Edits to a nanobody against a fungal homeobox domain-containing protein

The target was a homeobox domain-containing protein from Fungi incertae sedis, possibly a single domain of it.

Target sequence: RPKRKRITPDQLHILTELFQQTDTPNHDLREKIAKKLNMTNREVQVWFQNRRAKVNRLRLQQQQQQQ

Starting nanobody, numbered sequentially along the chain: EVQLVESGGGLVQAGDSLRLSCTASGRTISIINMAWFRQAPGKEREFVSVINWLLDRTDYADSVRGRFSISADSAKNTVYLQMNSLKPEDTAVYYCAVPSSARLSLRRTLSSYAHWGQGTQVTVSS

The two are predicted to dock like this:
Amino acid sequence: RPKRKRITPDQLHILTELFQQTDTPNHDLREKIAKKLNMTNREVQVWFQNRRAKVNRLRLQQQQQQQ
Amino acid sequence: EVQLVESGGGLVQAGDSLRLSCTASGRTISIINMAWFRQAPGKEREFVSVINWLLDRTDYADSVRGRFSISADSAKNTVYLQMNSLKPEDTAVYYCAVPSSARLSLRRTLSSYAHWGQGTQVTVSS
């Protein structure tokens, strides 16, 4: 059974709200987000990277479906 | 669920200082912005000050700028309002408030705030 830390629903909600306001937080903002959410700076960075990729994939799928 | 409790109000003379506190409890992980509003008798609730402690940014109503100072202690989930050079016009019930969602921007409007404390009375006599 994996010991991997999982993002809680509350953490995910806050990250998602922040993403809508900035999709590429700088180092200082990531550090503040990380401290607030009890995550590391890298975990926040990776979350934002993955979210940007997901949003871009969904956008491309919608464009293809409208063709 | 978020609960907010204000304290520190009282009766003072014009020119005096007071320090208000607002402590949050419950679901506090989502709290990034905290604001103070006030309501004088017969008047609408008006913005006083706001702090975003994620960004270390503050804003103030023009009527209190330079006299009031907002600060926060995130470890205690507490925001403070230092009120200096108090005037009779500052007499009001002071409320702290938080928005329903995490926000990076500073909001001055009542509609931006979803959770409110019960208020603390500040009375400034001449």

All the structures here are computed models, and the binding outcomes are predictions drawn from them, not measurements.

With the first candidate, S30D+S101H+R103F, predicted binding stayed put. In CDR3, His101 hydrogen-bonded to target Glu17, which serine had only grazed, while Phe103 remained as marginal as the arginine. In CDR1, Asp30 kept the contact with target Ile14, but Ile29 lost its own. The new hydrogen bond brought no net gain, and the starting design was kept.

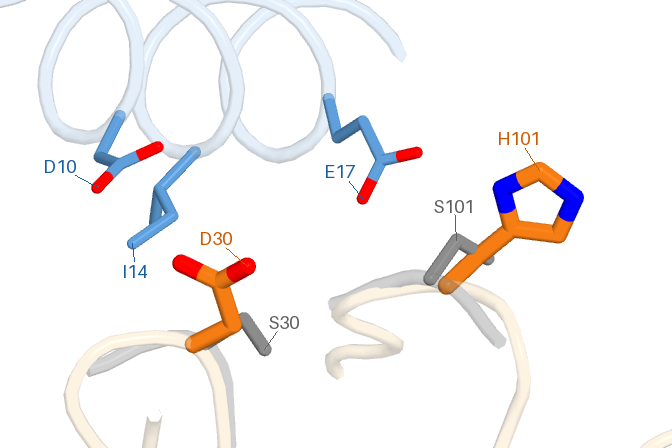
S30D and S101H near target Asp10, Ile14 and Glu17, with old side chains gray, new ones orange and target residues blue. Dashes in these pictures mark polar contacts in a single prediction; a bond that most other predictions lack is treated as absent in the text.

L54I+S105R gave a binder likely on par with the starting design. In CDR2, Leu54 had rested against target Leu29, Lys32 and Ile33, with a backbone hydrogen bond to Lys32. Ile54 lay against target Leu18 and Lys36 instead, and the binder's Arg105 found no lasting partner. Contacts seem to have been traded evenly, and neither edit was retained.

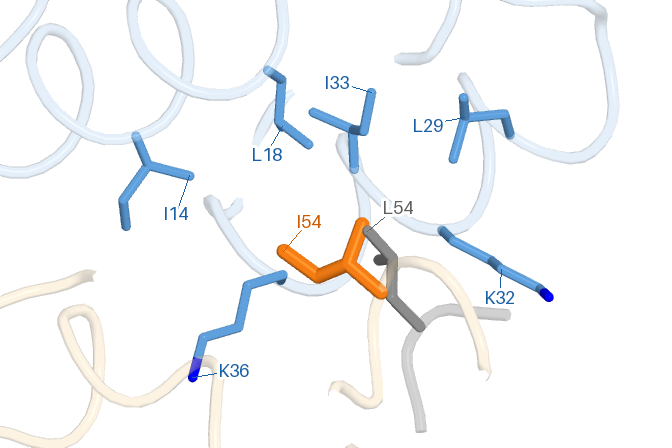
L54I among target Leu18, Leu29, Lys32, Ile33 and Lys36.

S105R was then assessed alone, and its predicted binding again matched the starting design's. Serine had only brushed target Gln21, and arginine engaged nothing consistently, suggesting that this CDR3 position mattered little. The edit was dropped.

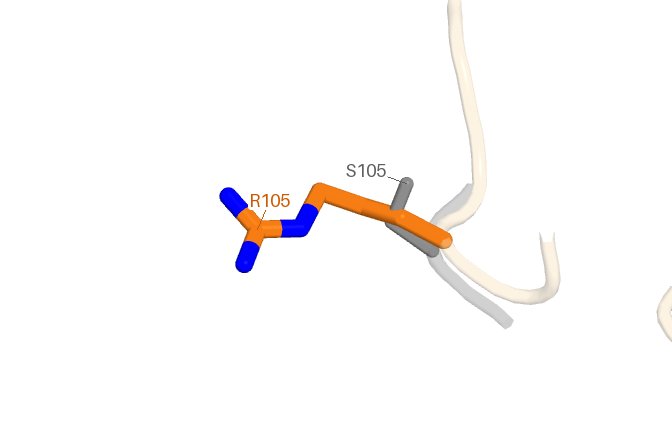
S105R, with the old binder laid onto the new pose and no target residue close enough to draw.

As for R27N+R103Q+L104V, this candidate was predicted to bind much like the starting design. Asn27 gave up the salt bridge from Arg27 to target Asp10, and Gln103 made no stable contact. Leu104 had touched target Leu18, Gln21 and Thr22; the shorter valine met Glu17, Leu18 and Gln21 and lost the backbone hydrogen bond to Gln21. Either the salt bridge was dispensable here or repacking elsewhere offset its loss. Nothing was carried forward.

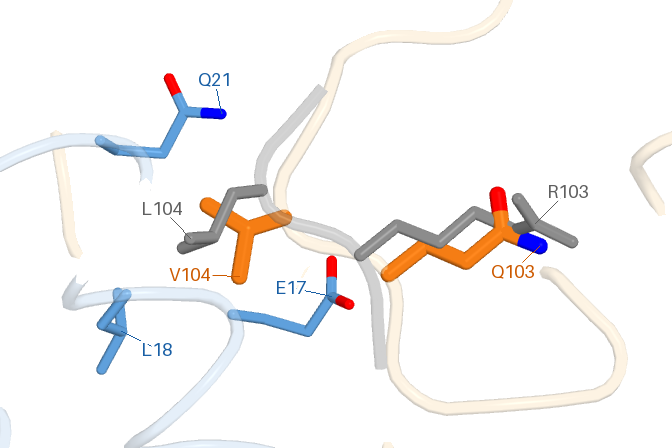
L104V and R103Q near target Glu17, Leu18 and Gln21, with the old binder laid onto the new pose.

Once R27K+L54S+L55M was in place, the binder was expected to hold the target as before. Lys27 preserved the salt bridge to target Asp10. Ser54 touched only target Lys32, and Met55 had no regular partner. New contacts, including the binder's Trp53 with target Lys32, may have compensated for the smaller residue at 54. The starting design stayed.

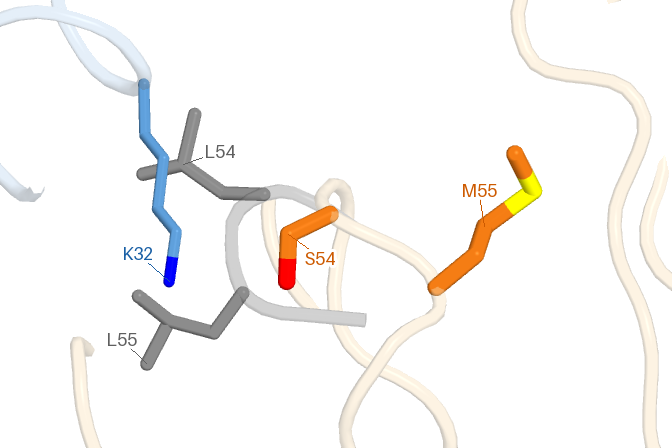
L54S and L55M near target Lys32, with the old binder laid onto the new pose.

The next candidate was I32R+L54G+S105G. Its predicted affinity was lower than the starting design's, and the model could not place it reliably. Arginine put a charge where the binder's Ile32 had bordered target Leu18, while the glycines removed side chains and probably loosened two loops. Any of these could have contributed, and all were discarded.

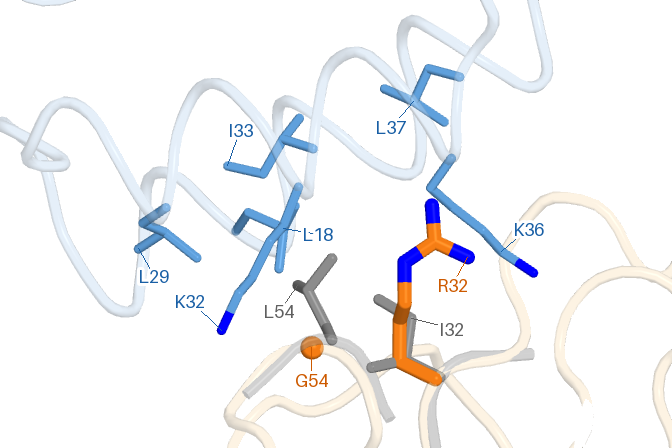
L54G and I32R near target Leu18, Leu29, Lys32, Ile33, Lys36 and Leu37, with the variant laid onto the earlier pose.

With W53Q+A102P+L104I, predicted binding went up sharply, and the binder shifted on the target. Trp53 had hardly reached target Lys36, whereas Gln53 lay against it and formed a hydrogen bond. Ala102 had made backbone hydrogen bonds to target Glu17 and Gln21; proline, which has no backbone NH to donate, sat against Asp10 and Ile14 instead. Ile104 covered target Ile14, Glu17 and Leu18, and its backbone hydrogen bond moved from Gln21 to Glu17. The binder's Thr28 also bonded to the backbone of target Lys35 and Lys36.

A stiffer CDR3 fitted against nonpolar helix residues is a plausible explanation, though no one edit could be credited. This became the best design so far.

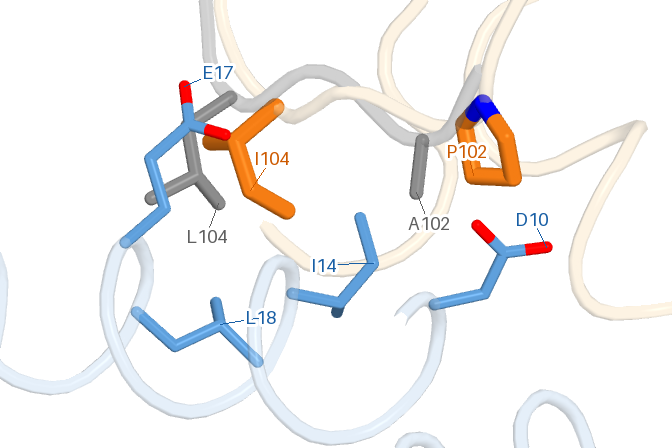
L104I and A102P against target Asp10, Ile14, Glu17 and Leu18, with the old binder laid onto the new pose.

I31D in that design made a likely poorer binder. Ile31 had been at the fringe of target Lys36, and aspartate formed a salt bridge with it, but the binder's Gln53 lost its hydrogen bond to the same lysine. The two side chains may have competed for one amine, and the edit was set aside.

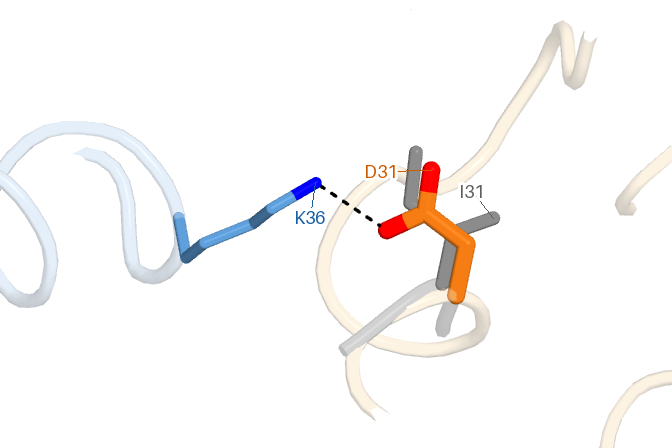
I31D beside target Lys36.

P102A+I104L was assessed next, and its predicted binding was weaker than that of the best design so far. It restored the original CDR3 while keeping Gln53. Ala102 still touched target Ile14 but no longer Asp10, and Leu104 had the same partners as isoleucine. Proline, isoleucine or both therefore seemed to contribute, perhaps through rigidity and fit, and both stayed.

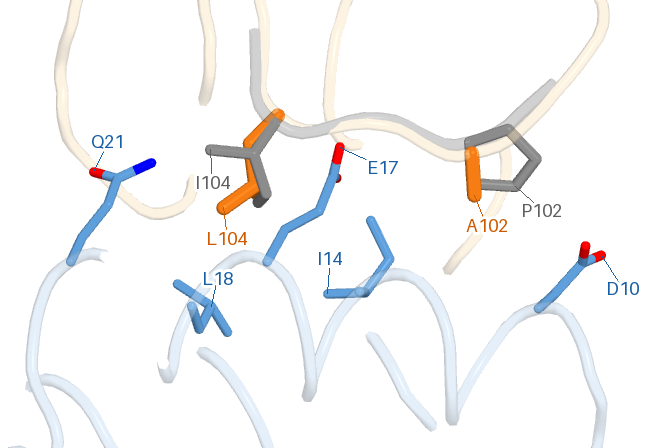
I104L and P102A near target Asp10, Ile14, Glu17, Leu18 and Gln21.

As for I31D+L54I, this candidate was predicted to bind more tightly than the best design so far. Asp31 again paired with target Lys36 at the expense of the Gln53 hydrogen bond. Ile54 kept leucine's contacts with target Leu18, Ile33 and Lys36 but released Lys32, and framework Ser74 gained a backbone hydrogen bond to target Lys35.

Since I31D alone had lowered predicted binding, L54I made the difference in this setting, although it had brought no gain alongside S105R in the starting design. The branched side chain may have suited the shifted pose better. Both edits were carried forward.

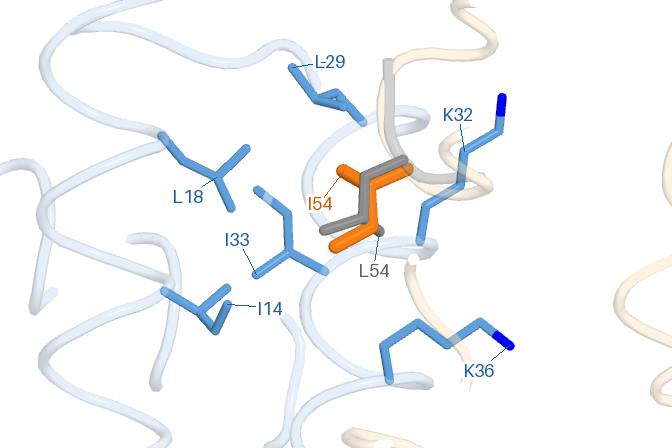
L54I among target Ile14, Leu18, Leu29, Lys32, Ile33 and Lys36.

Once D31E+I32N+I104V was introduced, predicted binding fell far below the best design so far, with no dependable pose. Glutamate lengthened the partner of target Lys36, asparagine made polar a residue that had lain against target Ile14 and Lys36, and valine trimmed the cover over target Ile14, Glu17 and Leu18. Weakening the packing around Ile14 from two loops may have been costly. The edits were dropped.

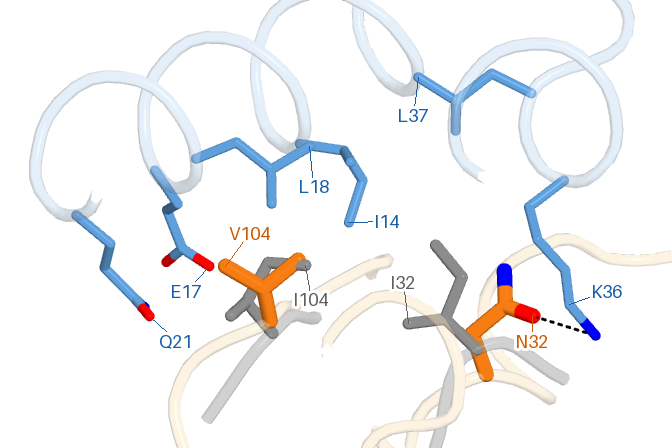
I104V and I32N near target Ile14, Glu17, Leu18, Gln21, Lys36 and Leu37.

R103G came next, and it neither raised nor lowered the predicted affinity appreciably. Arginine had only skimmed target Ile14 and Glu17, and glycine was just as peripheral. The side chain appeared unnecessary despite lying between two interface residues, but with nothing gained, Arg103 stayed.

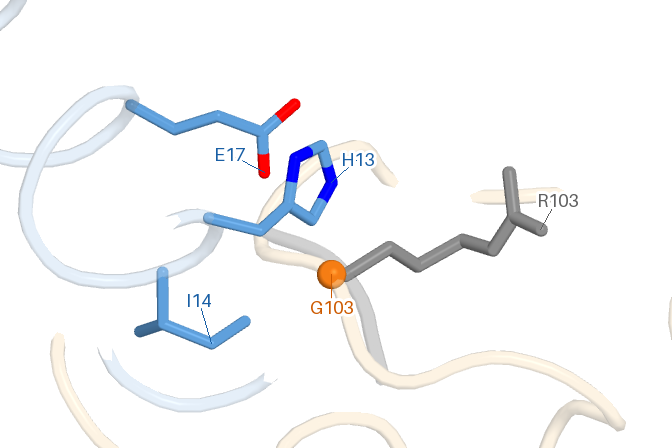
R103G near target His13, Ile14 and Glu17.

With R107S, predicted binding went up. Neither arginine nor serine at this CDR3 position made a lasting contact with the target, so the contacts do not explain the gain. Less positive charge near a basic target, or a change in the loop's preferred shape, is only a possibility. This became the best design so far.

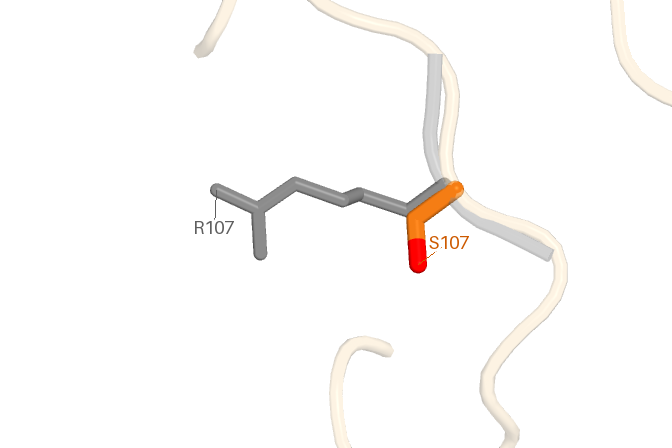
R107S, with no target residue close enough to draw.

R27H+I32Y+Q53Y made a likely much poorer binder, for which no convincing pose emerged. Histidine is a weak substitute for arginine opposite target Asp10, although losing that salt bridge had been tolerated earlier. The tyrosines replaced two binder residues lying against target Lys36, and their rings may have crowded it. None was kept.

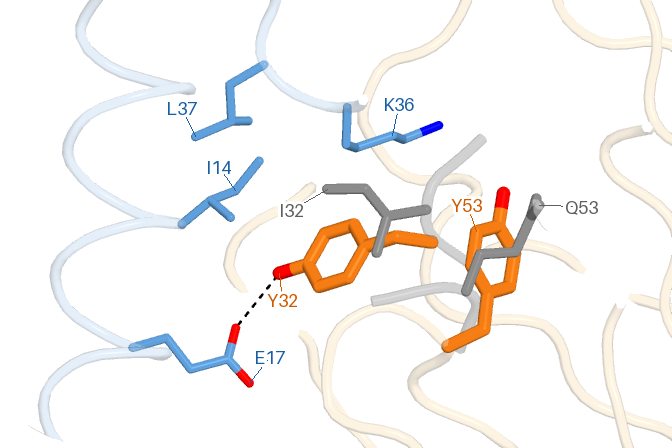
I32Y and Q53Y near target Ile14, Glu17, Lys36 and Leu37.

When I54D+R103T was assessed, its predicted binding was far weaker than that of the best design so far, and its placement was uncertain. Ile54 had nestled against target Leu18, Ile33 and Lys36. Position 103 had already tolerated glycine, so the likelier cause was a carboxylate forced against nonpolar residues. Serine at 54 had been tolerated, but it was uncharged and in the earlier pose. The pair was discarded.

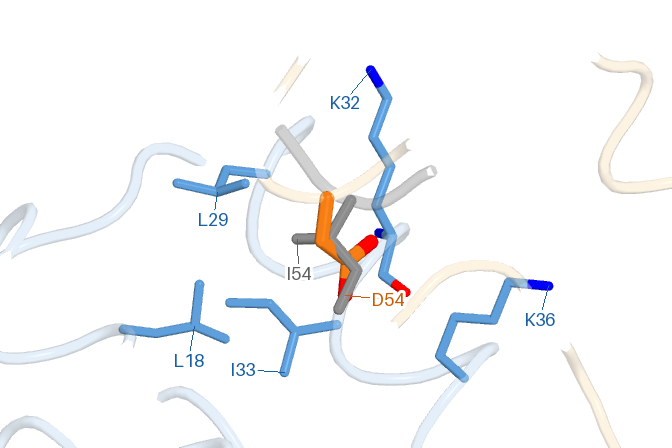
I54D near target Leu18, Leu29, Lys32, Ile33 and Lys36, with the variant laid onto the earlier pose.

As for I29K+D31I+D56S, this candidate was predicted to bind far more loosely and had no trustworthy pose. Lysine replaced an isoleucine that had fitted among target Asp10, Gln11, Ile14 and Leu37. The other edits removed the acidic partners of target Lys36 and Lys32. Lost packing and added positive charge could both have hurt, and the best design so far stood.

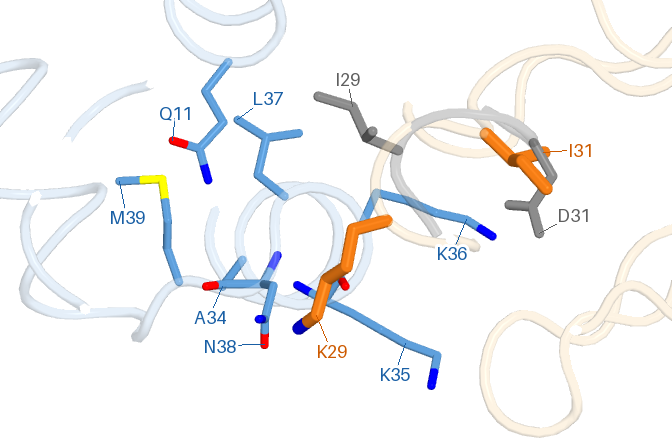
I29K and D31I near target Gln11, Lys35, Lys36 and Leu37, with the variant laid onto the earlier pose.

Once L55Y+I104L was in place, the binder was expected to hold the target far more weakly. Tyr55 kept leucine's contact with target Leu18, reached Leu29 and hydrogen-bonded to Gln21. However, Leu104 lost target Ile14, Ile54 lost target Leu18 and Lys36, and Ser74 lost its bond to target Lys35. The larger ring may have displaced its neighbors, though leucine at 104 had also featured in an earlier decline. Neither edit was retained.

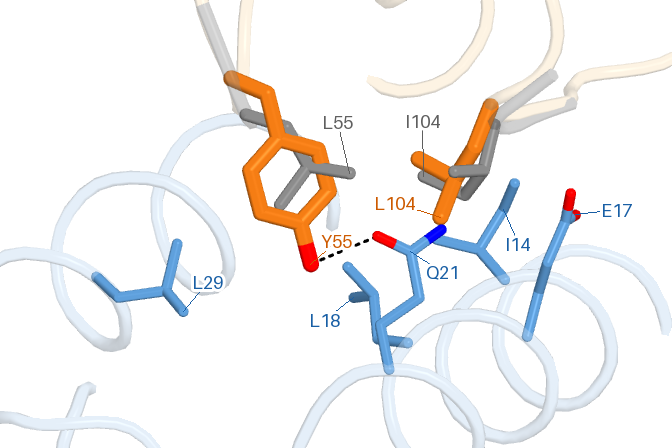
I104L and L55Y near target Ile14, Glu17, Leu18, Gln21 and Leu29.

Then came Q53W+D56Q+S105N. Relative to the best design so far, its predicted affinity was greatly lowered, and the model settled on no clear pose. Tryptophan returned a bulky ring to the spot beside target Lys36, and Gln56 could not keep aspartate's salt bridge to target Lys32. Ser105 had been marginal, making the other two edits likelier causes. All were dropped.

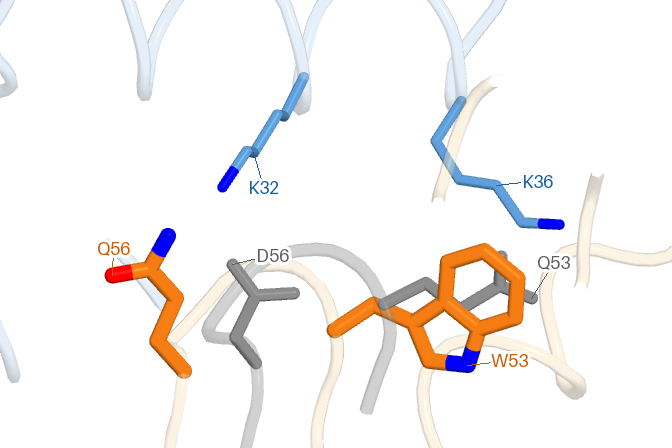
Q53W and D56Q near target Lys32 and Lys36.

The best design overall carried I31D+W53Q+L54I+A102P+L104I+R107S. It was predicted to bind far better than the starting design, with a confidently modeled interface.

Final sequence: EVQLVESGGGLVQAGDSLRLSCTASGRTISDINMAWFRQAPGKEREFVSVINQILDRTDYADSVRGRFSISADSAKNTVYLQMNSLKPEDTAVYYCAVPSSPRISLSRTLSSYAHWGQGTQVTVSS

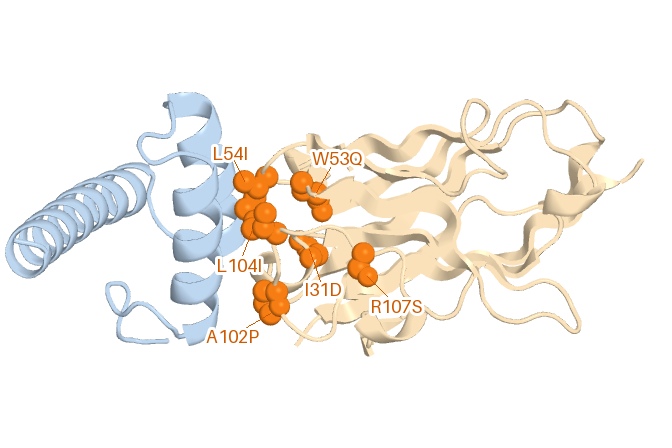
The final complex, with the target pale blue, the binder pale orange and side chains that differ from the start as orange spheres.

For this target, the predictions favored compact nonpolar side chains over the helical patch formed by Ile14, Leu18, Ile33 and Leu37. The binder's Ile29, Ile32, Pro102 and Ile104 converged on target Ile14, while Ile54, Leu55 and Ile104 covered target Leu18. Isoleucine was preferred to leucine at 54 when Asp31 was present, and proline at 102 with isoleucine at 104 was preferred to the original pair.

Around that patch, the favored design had polar and complementary charged partners. Binder Asp31 and Asp56 paired with target Lys36 and Lys32, Arg27 paired with target Asp10, and Arg57 hydrogen-bonded to target Gln21. Gln53 lay along target Lys36, while Thr28 and Ser74 held the end of that helix around Lys35. Positions 103 and 105 seemed permissive, and serine was favored over arginine at 107 without touching the target.

The predictions argued against charged residues at binder positions 29, 32 and 54, polar replacements at 32, large aromatics at 32, 53 and 55, and loss of the acid at 56, although each warning rests on edits made in combination. They also gave little reason to trade packing or an existing bond for a new polar contact: the salt bridge from Asp31 improved nothing until Ile54 accompanied it.